Student: The target is the chemotaxis response regulator CheY from Chitinophagaceae: MTGFSGRYVLLAEDDIDDQEFLIEALHELDPELNVHVADSGEKAIEYLSSVTVTSFPSLIILDYNLPKINGQQILSYLKNDERYDGVTKLVWSTSNAPHYVQCCLQEGAKAYLVKPTDLGGIKKVAATMLAYCSS

The starting minibinder is: MSDKVIIFEVIDIEFIELVRRLYDEGFDDPREVLDSLIRYYEERGIEVEILGDEEDLLDFLEDLREVIEEEENQ

Here is the predicted structure of the unmutated complex.
């Protein structure tokens, strides 16, 4: 399947293991998917501020627990930039605290995804993430 | 060709609003809320899959009730 060729996902995630588990799961489902990793909130915002109109990501995945600039703060940044209104934003996190969930959804996240504790769960979440990609 | 929803590990606005509606209607048992969510989707031809521990999901539904009630009291 090449429906995702030339498209990419922005992944804001500072934990190497979480990066590798999710990227592996995404590639198992779509081997041609490009994943751009920002390993801090600051790098994510720097990247997003520099994107040209022809290179927007098809999907933005934000770890809530980024140090200094967390996933909710990145959502707030994106909410102020109309260029990103049409780009799906997902938050994924080890915490399912309802206050965090509610806040992220109010700030424009399409869904809040709880990080599974096993690889089978990660594959199912990755499949859901890909369903949100425009193709 | 049924659609599928994955409850708990994927939480979107529709899920939150369904839970809010159930609590507003007077449900107060997270088990009954979960059963009602499942019936809601199944009546519409949507297959339900629950990821994660059901006890953690029930705890989440109870904690979510408290957040919803706090917002309504502001």
């Amino acid at each position: 399947m090449t429906g995702f060729s030339g498209r990419y996902v922005l992944l804001a995630e500072d934990d190497i293991d979480d990066q590798e588990f999710l990227i592996e799961a995404l590639h198992e489902l779509d081997p041609e998917l490009n994943v751009h990793v920002a390993d801090s909130g600051e790098k994510a915002i720097e990247y997003l501020s520099s994107v040209t109109v022809t290179s927007f990501p098809s999907l933005i995945i934000l770890d809530y627990n980024l140090p200094k600039i967390n996933g909710q703060q990145i959502l707030s940044y994106l909410k102020n930039d109309e260029r990103y209104d049409g780009v799906t934003k997902l938050v994924w996190s080890t915490s399912n605290a309802p206050h965090y969930v509610q806040c992220c959804l109010q700030e424009g996240a399409k869904a809040y995804l709880v990080k599974p504790t096993d690889l089978g769960g990660i594959k199912k979440v990755a499949a859901t993430m890909l369903a949100y990609c425009s193709s | 060709m049924s659609d599928k929803v994955i409850i708990f590990e994927v939480i979107d606005i529709e899920f939150i609003e369904l839970v809010r509606r159930l609590y507003d209607e007077g449900f107060d048992d997270p088990r009954e809320v979960l059963d009602s969510l499942i019936r809601y989707y199944e009546e519409r031809g949507i297959e339900v899959e629950i990821l994660g521990d059901e006890e953690d999901l029930l705890d989440f539904l109870e904690d979510l009730r408290e957040v919803i009630e706090e917002e309504e009291n502001q």

Tutor: All structures and binding outcomes here are computed predictions, not measurements.

Student: How does the binder mutant with I11->Y and D12->E stack up against the starting design?

Tutor: Roughly level in predicted binding, so the start remains our baseline. Like isoleucine, Y11 in the binder's loop touches target V101 and makes a backbone hydrogen bond with Y112, but it also packs against Y112 and N96 and hydrogen-bonds to N96. E12 stays against target A111 and adds a hydrogen bond to Y132. Binder I16 gains contact with V101, while F8 loses N96.

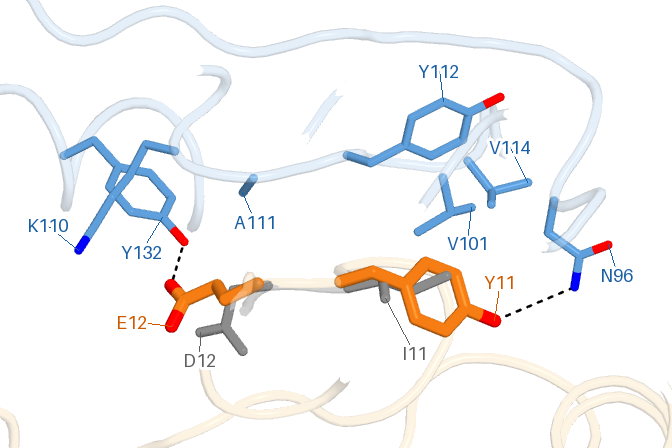
I11->Y and D12->E, with old side chains gray, new ones orange, and target residues including N96, Y112 and Y132 blue. Only one of the repeated predictions is pictured each time, with dashes for its possible hydrogen bonds; the text follows the consensus of the predictions, so the two can differ.

Student: Would R20->L with E71->D bind less well than the baseline?

Tutor: Yes, it is predicted to. In the baseline, R20 on helix 1 grazes target Q102, and E71 on helix 3 hydrogen-bonds to it. The shorter aspartate might not reach, but the mutant has no reliable placement to show this.

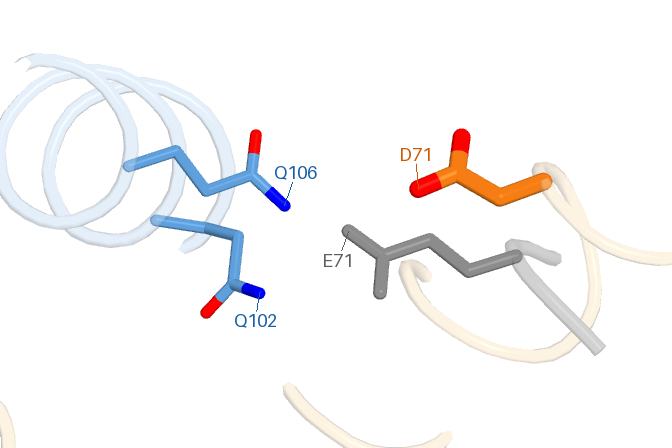
E71->D beside target Q102 and Q106.

Student: Does D12->M with L51->W improve binding?

Tutor: No, predicted binding gets worse. These loop residues originally rest against target A111 and K124, respectively. Tryptophan may be too bulky there, though the mutant's position is uncertain and either substitution could be responsible.

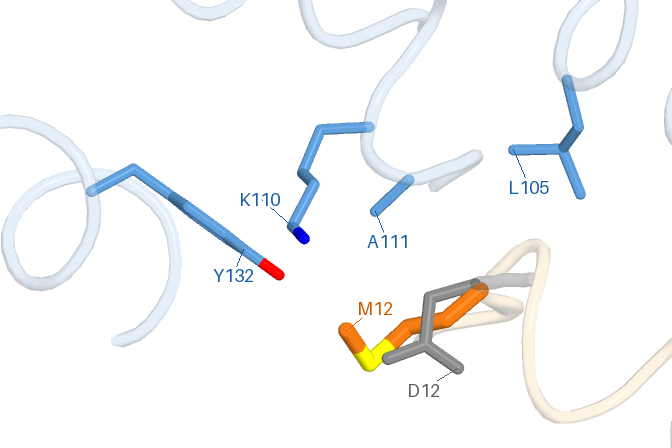
D12->M with target L105, K110, A111 and Y132.

Student: Does I13->L weaken binding?

Tutor: No, modelled binding looks unaffected, and the baseline stays. This helix 1 isoleucine only brushes target L105 and K110. Leucine, branching farther from the backbone, settles against L105 without a clear benefit.

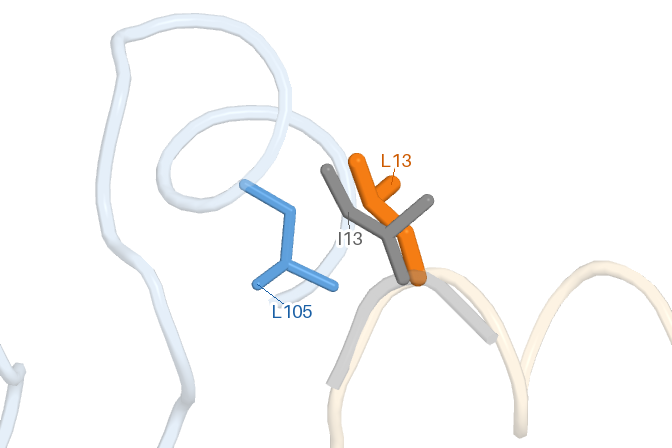
I13->L next to target L105.

Student: What's the likely effect of F8->Y with R20->F?

Tutor: A predicted loss in binding. Binder F8, on strand 1, lies against target N96, and R20 is just within reach of Q102. One substitution adds a hydroxyl and the other trades a charge for a ring, but with no dependable structure the cause is unclear.

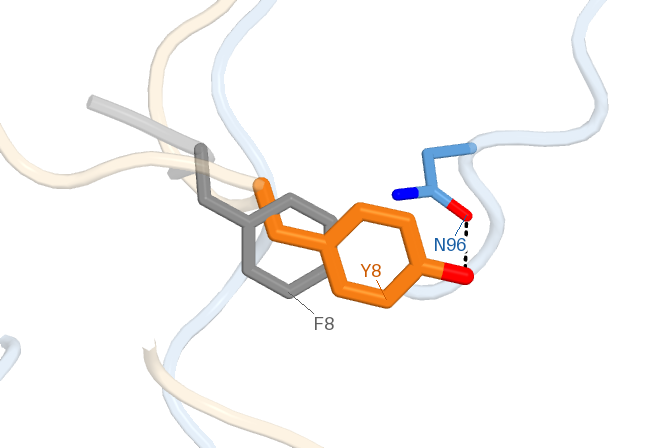
F8->Y next to target N96.

Student: How does F60->N compare with the baseline?

Tutor: It falls behind in predicted binding. From helix 3, F60 covers target N96, P98 and V101. The mutant cannot be placed with confidence, but a small polar amide is presumably a poor replacement for a ring lying over proline and valine.

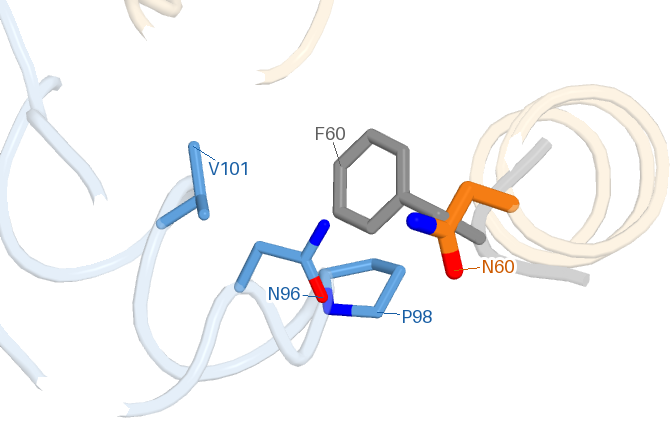
F60->N facing target N96, P98 and V101.

Student: Would I6->L with I11->E bind less well?

Tutor: Yes, weaker binding is expected. Binder I6, on strand 1, hardly reaches target K124 and T128, whereas I11 sits against V101. Putting a charge beside that valine could be costly, though the mutant's contacts are unresolved and I6->L may contribute.

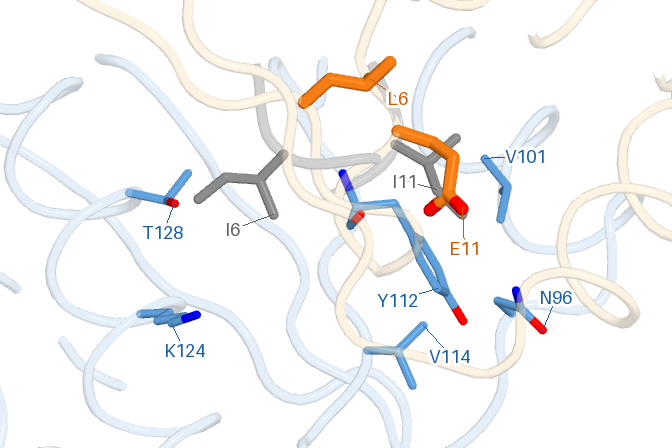
I11->E and I6->L with target V101, Y112, K124 and T128.

Student: Does I16->Q with D56->N improve binding?

Tutor: No, the prediction is worse. Binder I16, on helix 1, skims target V101, Q102 and L105, while D56, on helix 3, has no consistent partner. No trustworthy arrangement emerges, so a mismatch between glutamine and that largely nonpolar patch is only a possibility.

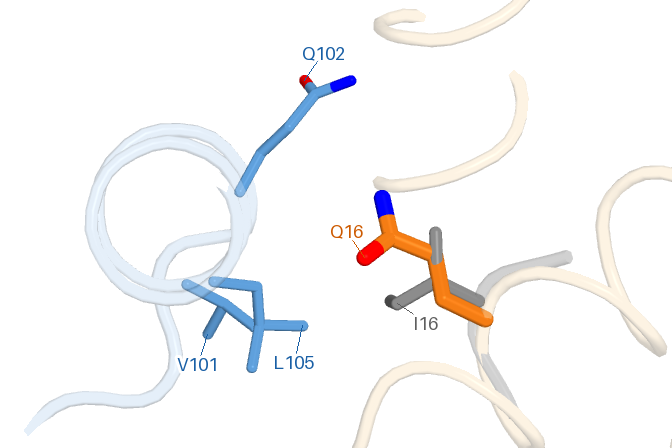
I16->Q near target V101, Q102 and L105.

Student: Does F8->W with V10->A weaken binding?

Tutor: No, computed binding is about the same, and neither is kept. W8 retains the contact with target N96. In the loop, valine touches target L113 and T128, but the smaller alanine reaches only L113, and binder E9 loses its backbone hydrogen bond to V114. The contacts don't explain why these losses are tolerated.

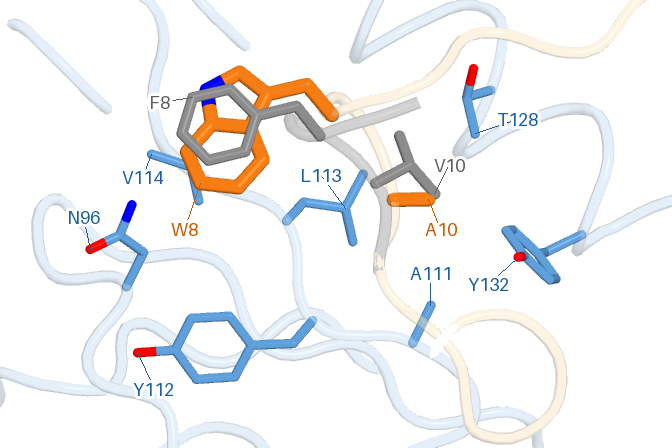
V10->A and F8->W with target N96, L113, V114 and T128.

Student: What should we expect from F60->V with E71->D?

Tutor: A loss in predicted binding, with no clear bound arrangement. Valine is nonpolar but may be too small to span target N96, P98 and V101 as F60 does. Aspartate may also give up the hydrogen bond to target Q102.

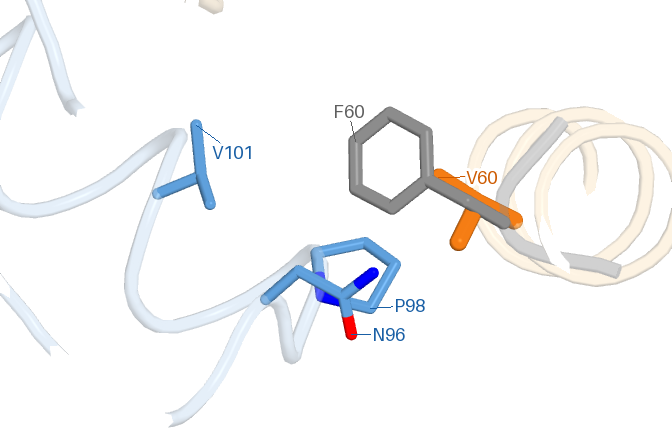
F60->V facing target N96, P98 and V101.

Student: How does I11->Y alone stack up?

Tutor: Ahead in predicted binding, so it becomes the baseline. Tyrosine keeps isoleucine's contact with target V101 and backbone bond with Y112, and adds packing against N96 and Y112. The ring plausibly fills this space better. Binder E9 now leans on target V114 and D12 hydrogen-bonds to Y132, although F8 leaves N96. Since the earlier pairing was level, D12->E appears to offset the gain.

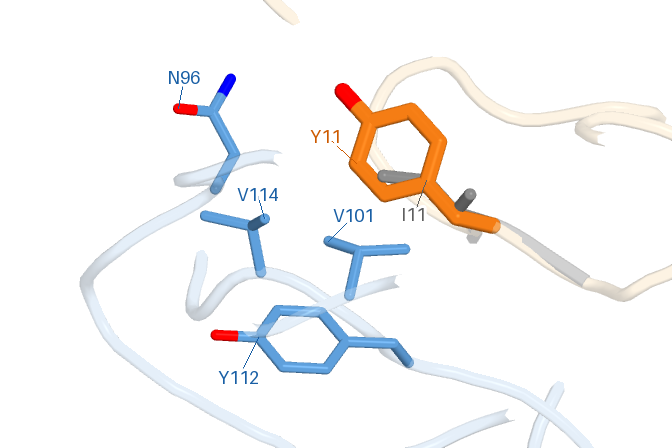
I11->Y among target N96, V101, Y112 and V114.

Student: Would I16->F bind less well than this new baseline?

Tutor: Yes, according to the prediction. Isoleucine only skirts target V101, Q102 and L105, whereas phenylalanine presses against Q102 and L105. The added contact doesn't account for the loss, though the ring may crowd the interface.

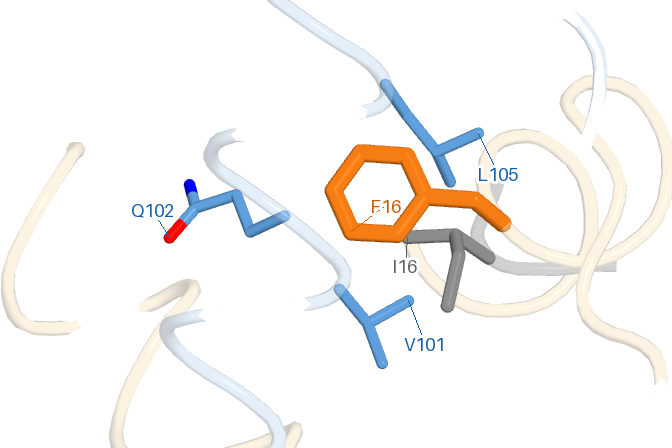
I16->F near target V101, Q102 and L105.

Student: Does E9->D with F60->I improve binding?

Tutor: No, predicted binding is far worse, and the mutant has no convincing placement. Binder E9 packs against target V114 and pairs with its backbone, while F60 covers N96, P98 and V101. Aspartate might disturb the loop, and isoleucine might cover less than the ring.

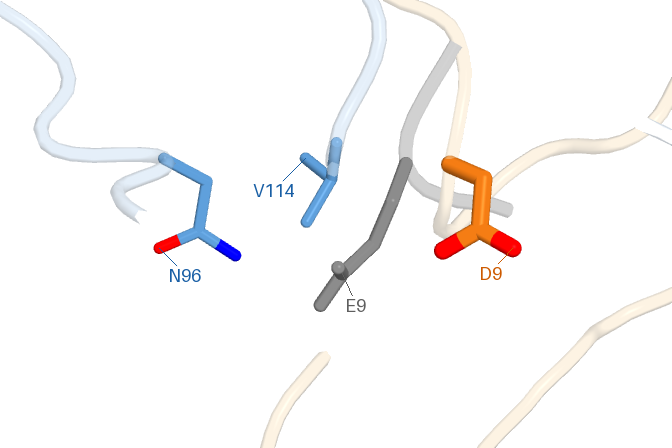
E9->D with target N96 and V114.

Student: Does D12->Q with E71->Q weaken binding?

Tutor: Yes, it is predicted to. Binder D12 touches target A111 and hydrogen-bonds to Y132, while E71 now scarcely meets Q102. Both substitutions remove a negative charge, but the mutant's structure is too uncertain to say whether that matters.

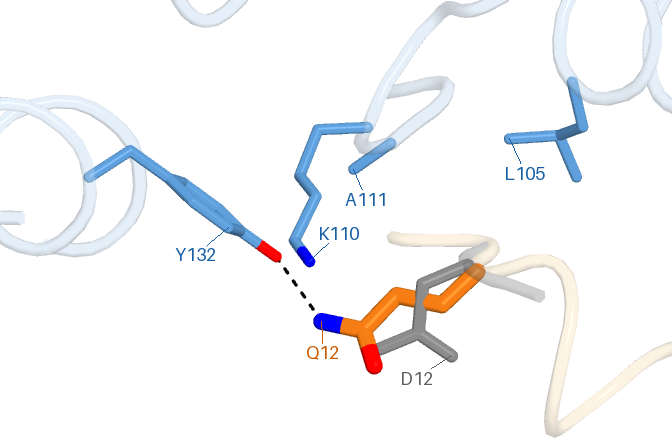
D12->Q with target L105, K110, A111 and Y132.

Student: What's the likely effect of E9->G with I13->L?

Tutor: A large predicted gain, and both join the baseline. Glycine gives up E9's packing and backbone bond with target V114, while L13 keeps the contact with L105. Binder L51 gains target V125, and D56 forms a backbone-mediated hydrogen bond with N96. Packing of binder V10 on T128 and E49 on K124 disappears, as does D12's bond to Y132. Glycine's flexibility may let the binder reseat, but I13->L is neutral alone only on an earlier baseline, so the credit stays with the pair.

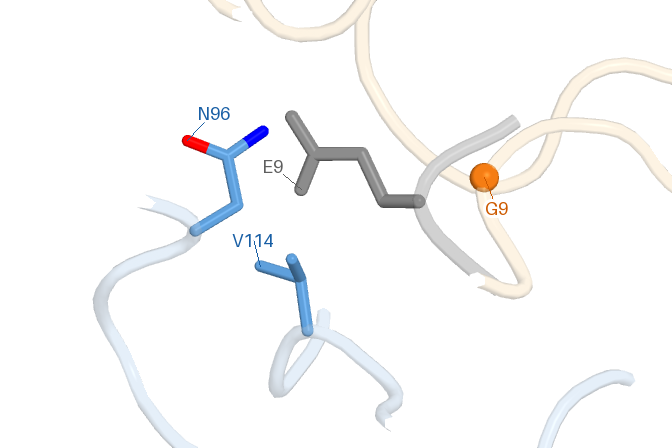
E9->G with target N96 and V114.

Student: Where does D12->M with L64->D stand against that baseline?

Tutor: Far behind in predicted binding. Position 12 still touches target A111, and position 64, on helix 3, still touches P98, even adding a hydrogen bond to Q102. Partly burying a charge beside proline may cost more than that bond returns, though D12->M also appears in an earlier weaker mutant.

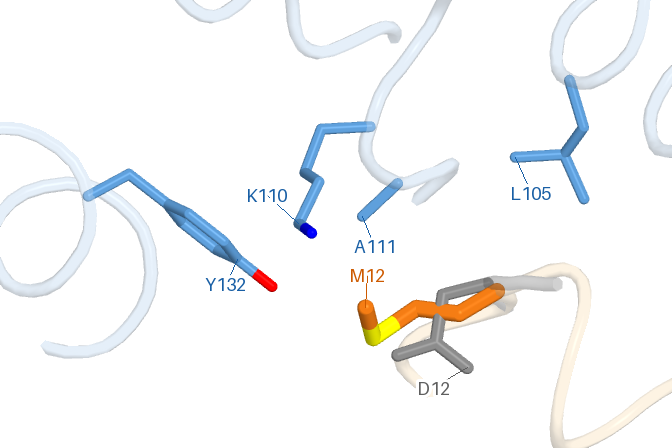
D12->M with target L105, K110, A111 and Y132.

Student: Would I16->G with L51->V bind less well?

Tutor: Yes, far less well in the prediction. Glycine loses I16's light contact with target V101 and L105, and may loosen helix 1. V51 keeps target K124 but exchanges V125 for P116. Binder G9 and Y11 pick up target V114, and E49 returns to K124, yet Y11 and D56 both lose hydrogen bonds to N96. This suggests an unfavorable shift across the interface.

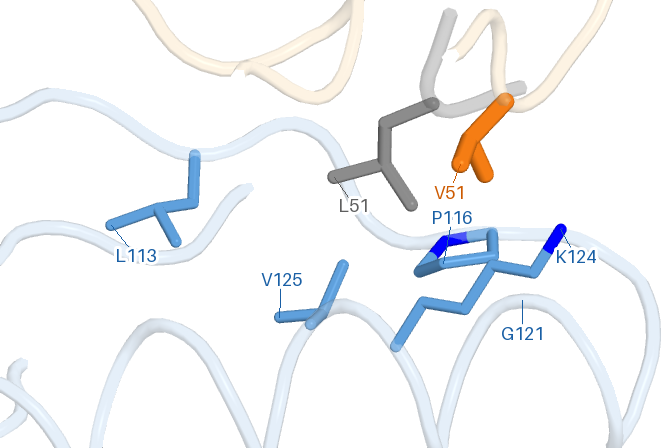
L51->V with target P116, K124 and V125.

Student: Does I7->M with L64->M improve binding?

Tutor: Yes, predicted binding improves, and both are carried forward. Position 7, on strand 1, only grazes target T128 either way. M64 keeps leucine's contact with target P98 and extends to Q102. A flexible, uncharged chain may suit that surface, but neither substitution is tested alone.

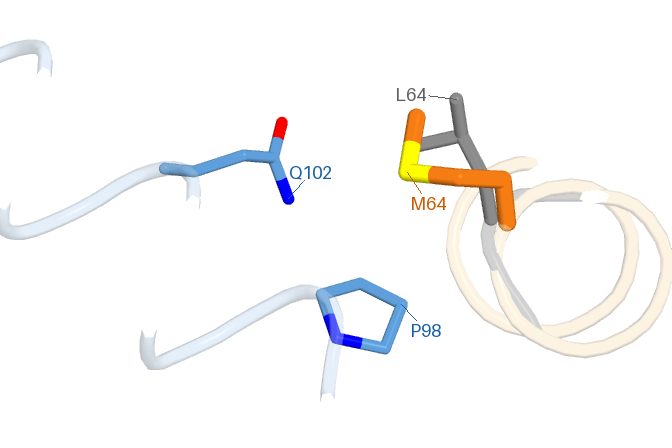
L64->M beside target P98 and Q102.

Student: Does V67->F with E71->Q weaken binding?

Tutor: Yes, modelled binding drops. On helix 3, V67 touches target P98, and phenylalanine adds H99 and Q102. Position 71 has no stable contact before or after. Binder I16 gains target V101, but M64 loses Q102 and D56 loses its bond to N96, so the larger ring may displace useful contacts.

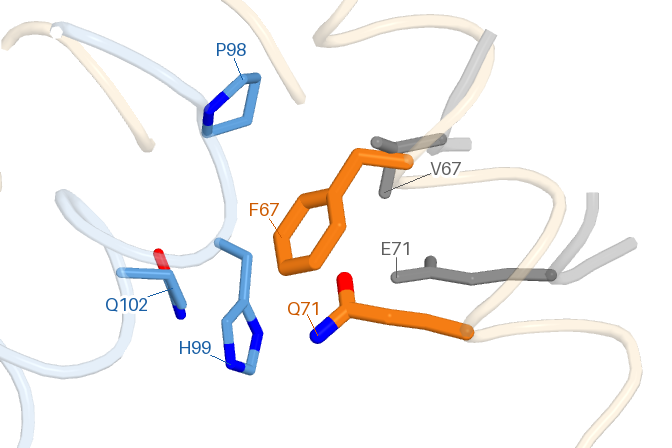
V67->F and E71->Q with target P98, H99 and Q102.

Student: Which design is best overall?

Tutor: The one carrying I7->M, E9->G, I11->Y, I13->L and L64->M. Its interface is modelled with confidence, and it is predicted to bind far better than the start: MSDKVIMFGVYDLEFIELVRRLYDEGFDDPREVLDSLIRYYEERGIEVEILGDEEDLLDFLEDMREVIEEEENQ

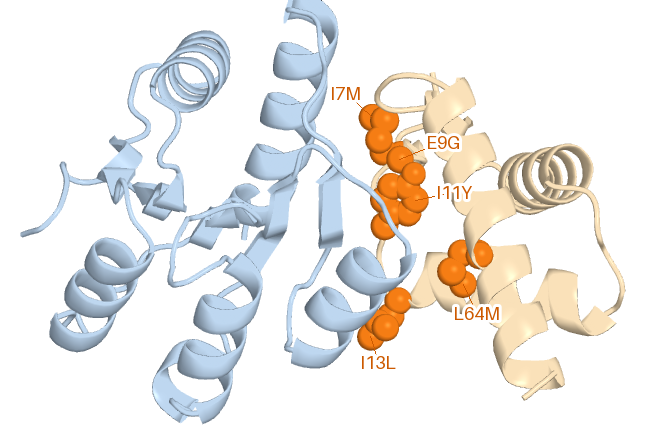
The final complex, with the target pale blue, the binder pale orange, and side chains that differ from the start as orange spheres.

Student: What does this target want from a binder?

Tutor: The predictions favor two aromatic side chains around target N96 and V101. Binder Y11 packs against both, hydrogen-bonds to N96 and pairs its backbone with target Y112, while F60 also covers P98.

Around them, the favored design has moderately sized nonpolar residues: binder V10 on target L113, L13 on L105, L51 on K124 and V125, and M64 and V67 on P98. Glycine at binder position 9 is favored together with L13. Among the binder's polar residues, D12 and D63 rest on target A111 and P98, while D56 and R20 hydrogen-bond to N96 and Q102.

The predictions argue against shrinking binder F60 or putting phenylalanine at 16. More tentatively, since the evidence comes from paired substitutions, they disfavor negative charges at 11 and 64, glycine or glutamine at 16, replacing D12, and large rings at 51 and 67. Extra contacts alone do not reliably improve predicted binding, so judge each substitution by what the rest of the interface keeps.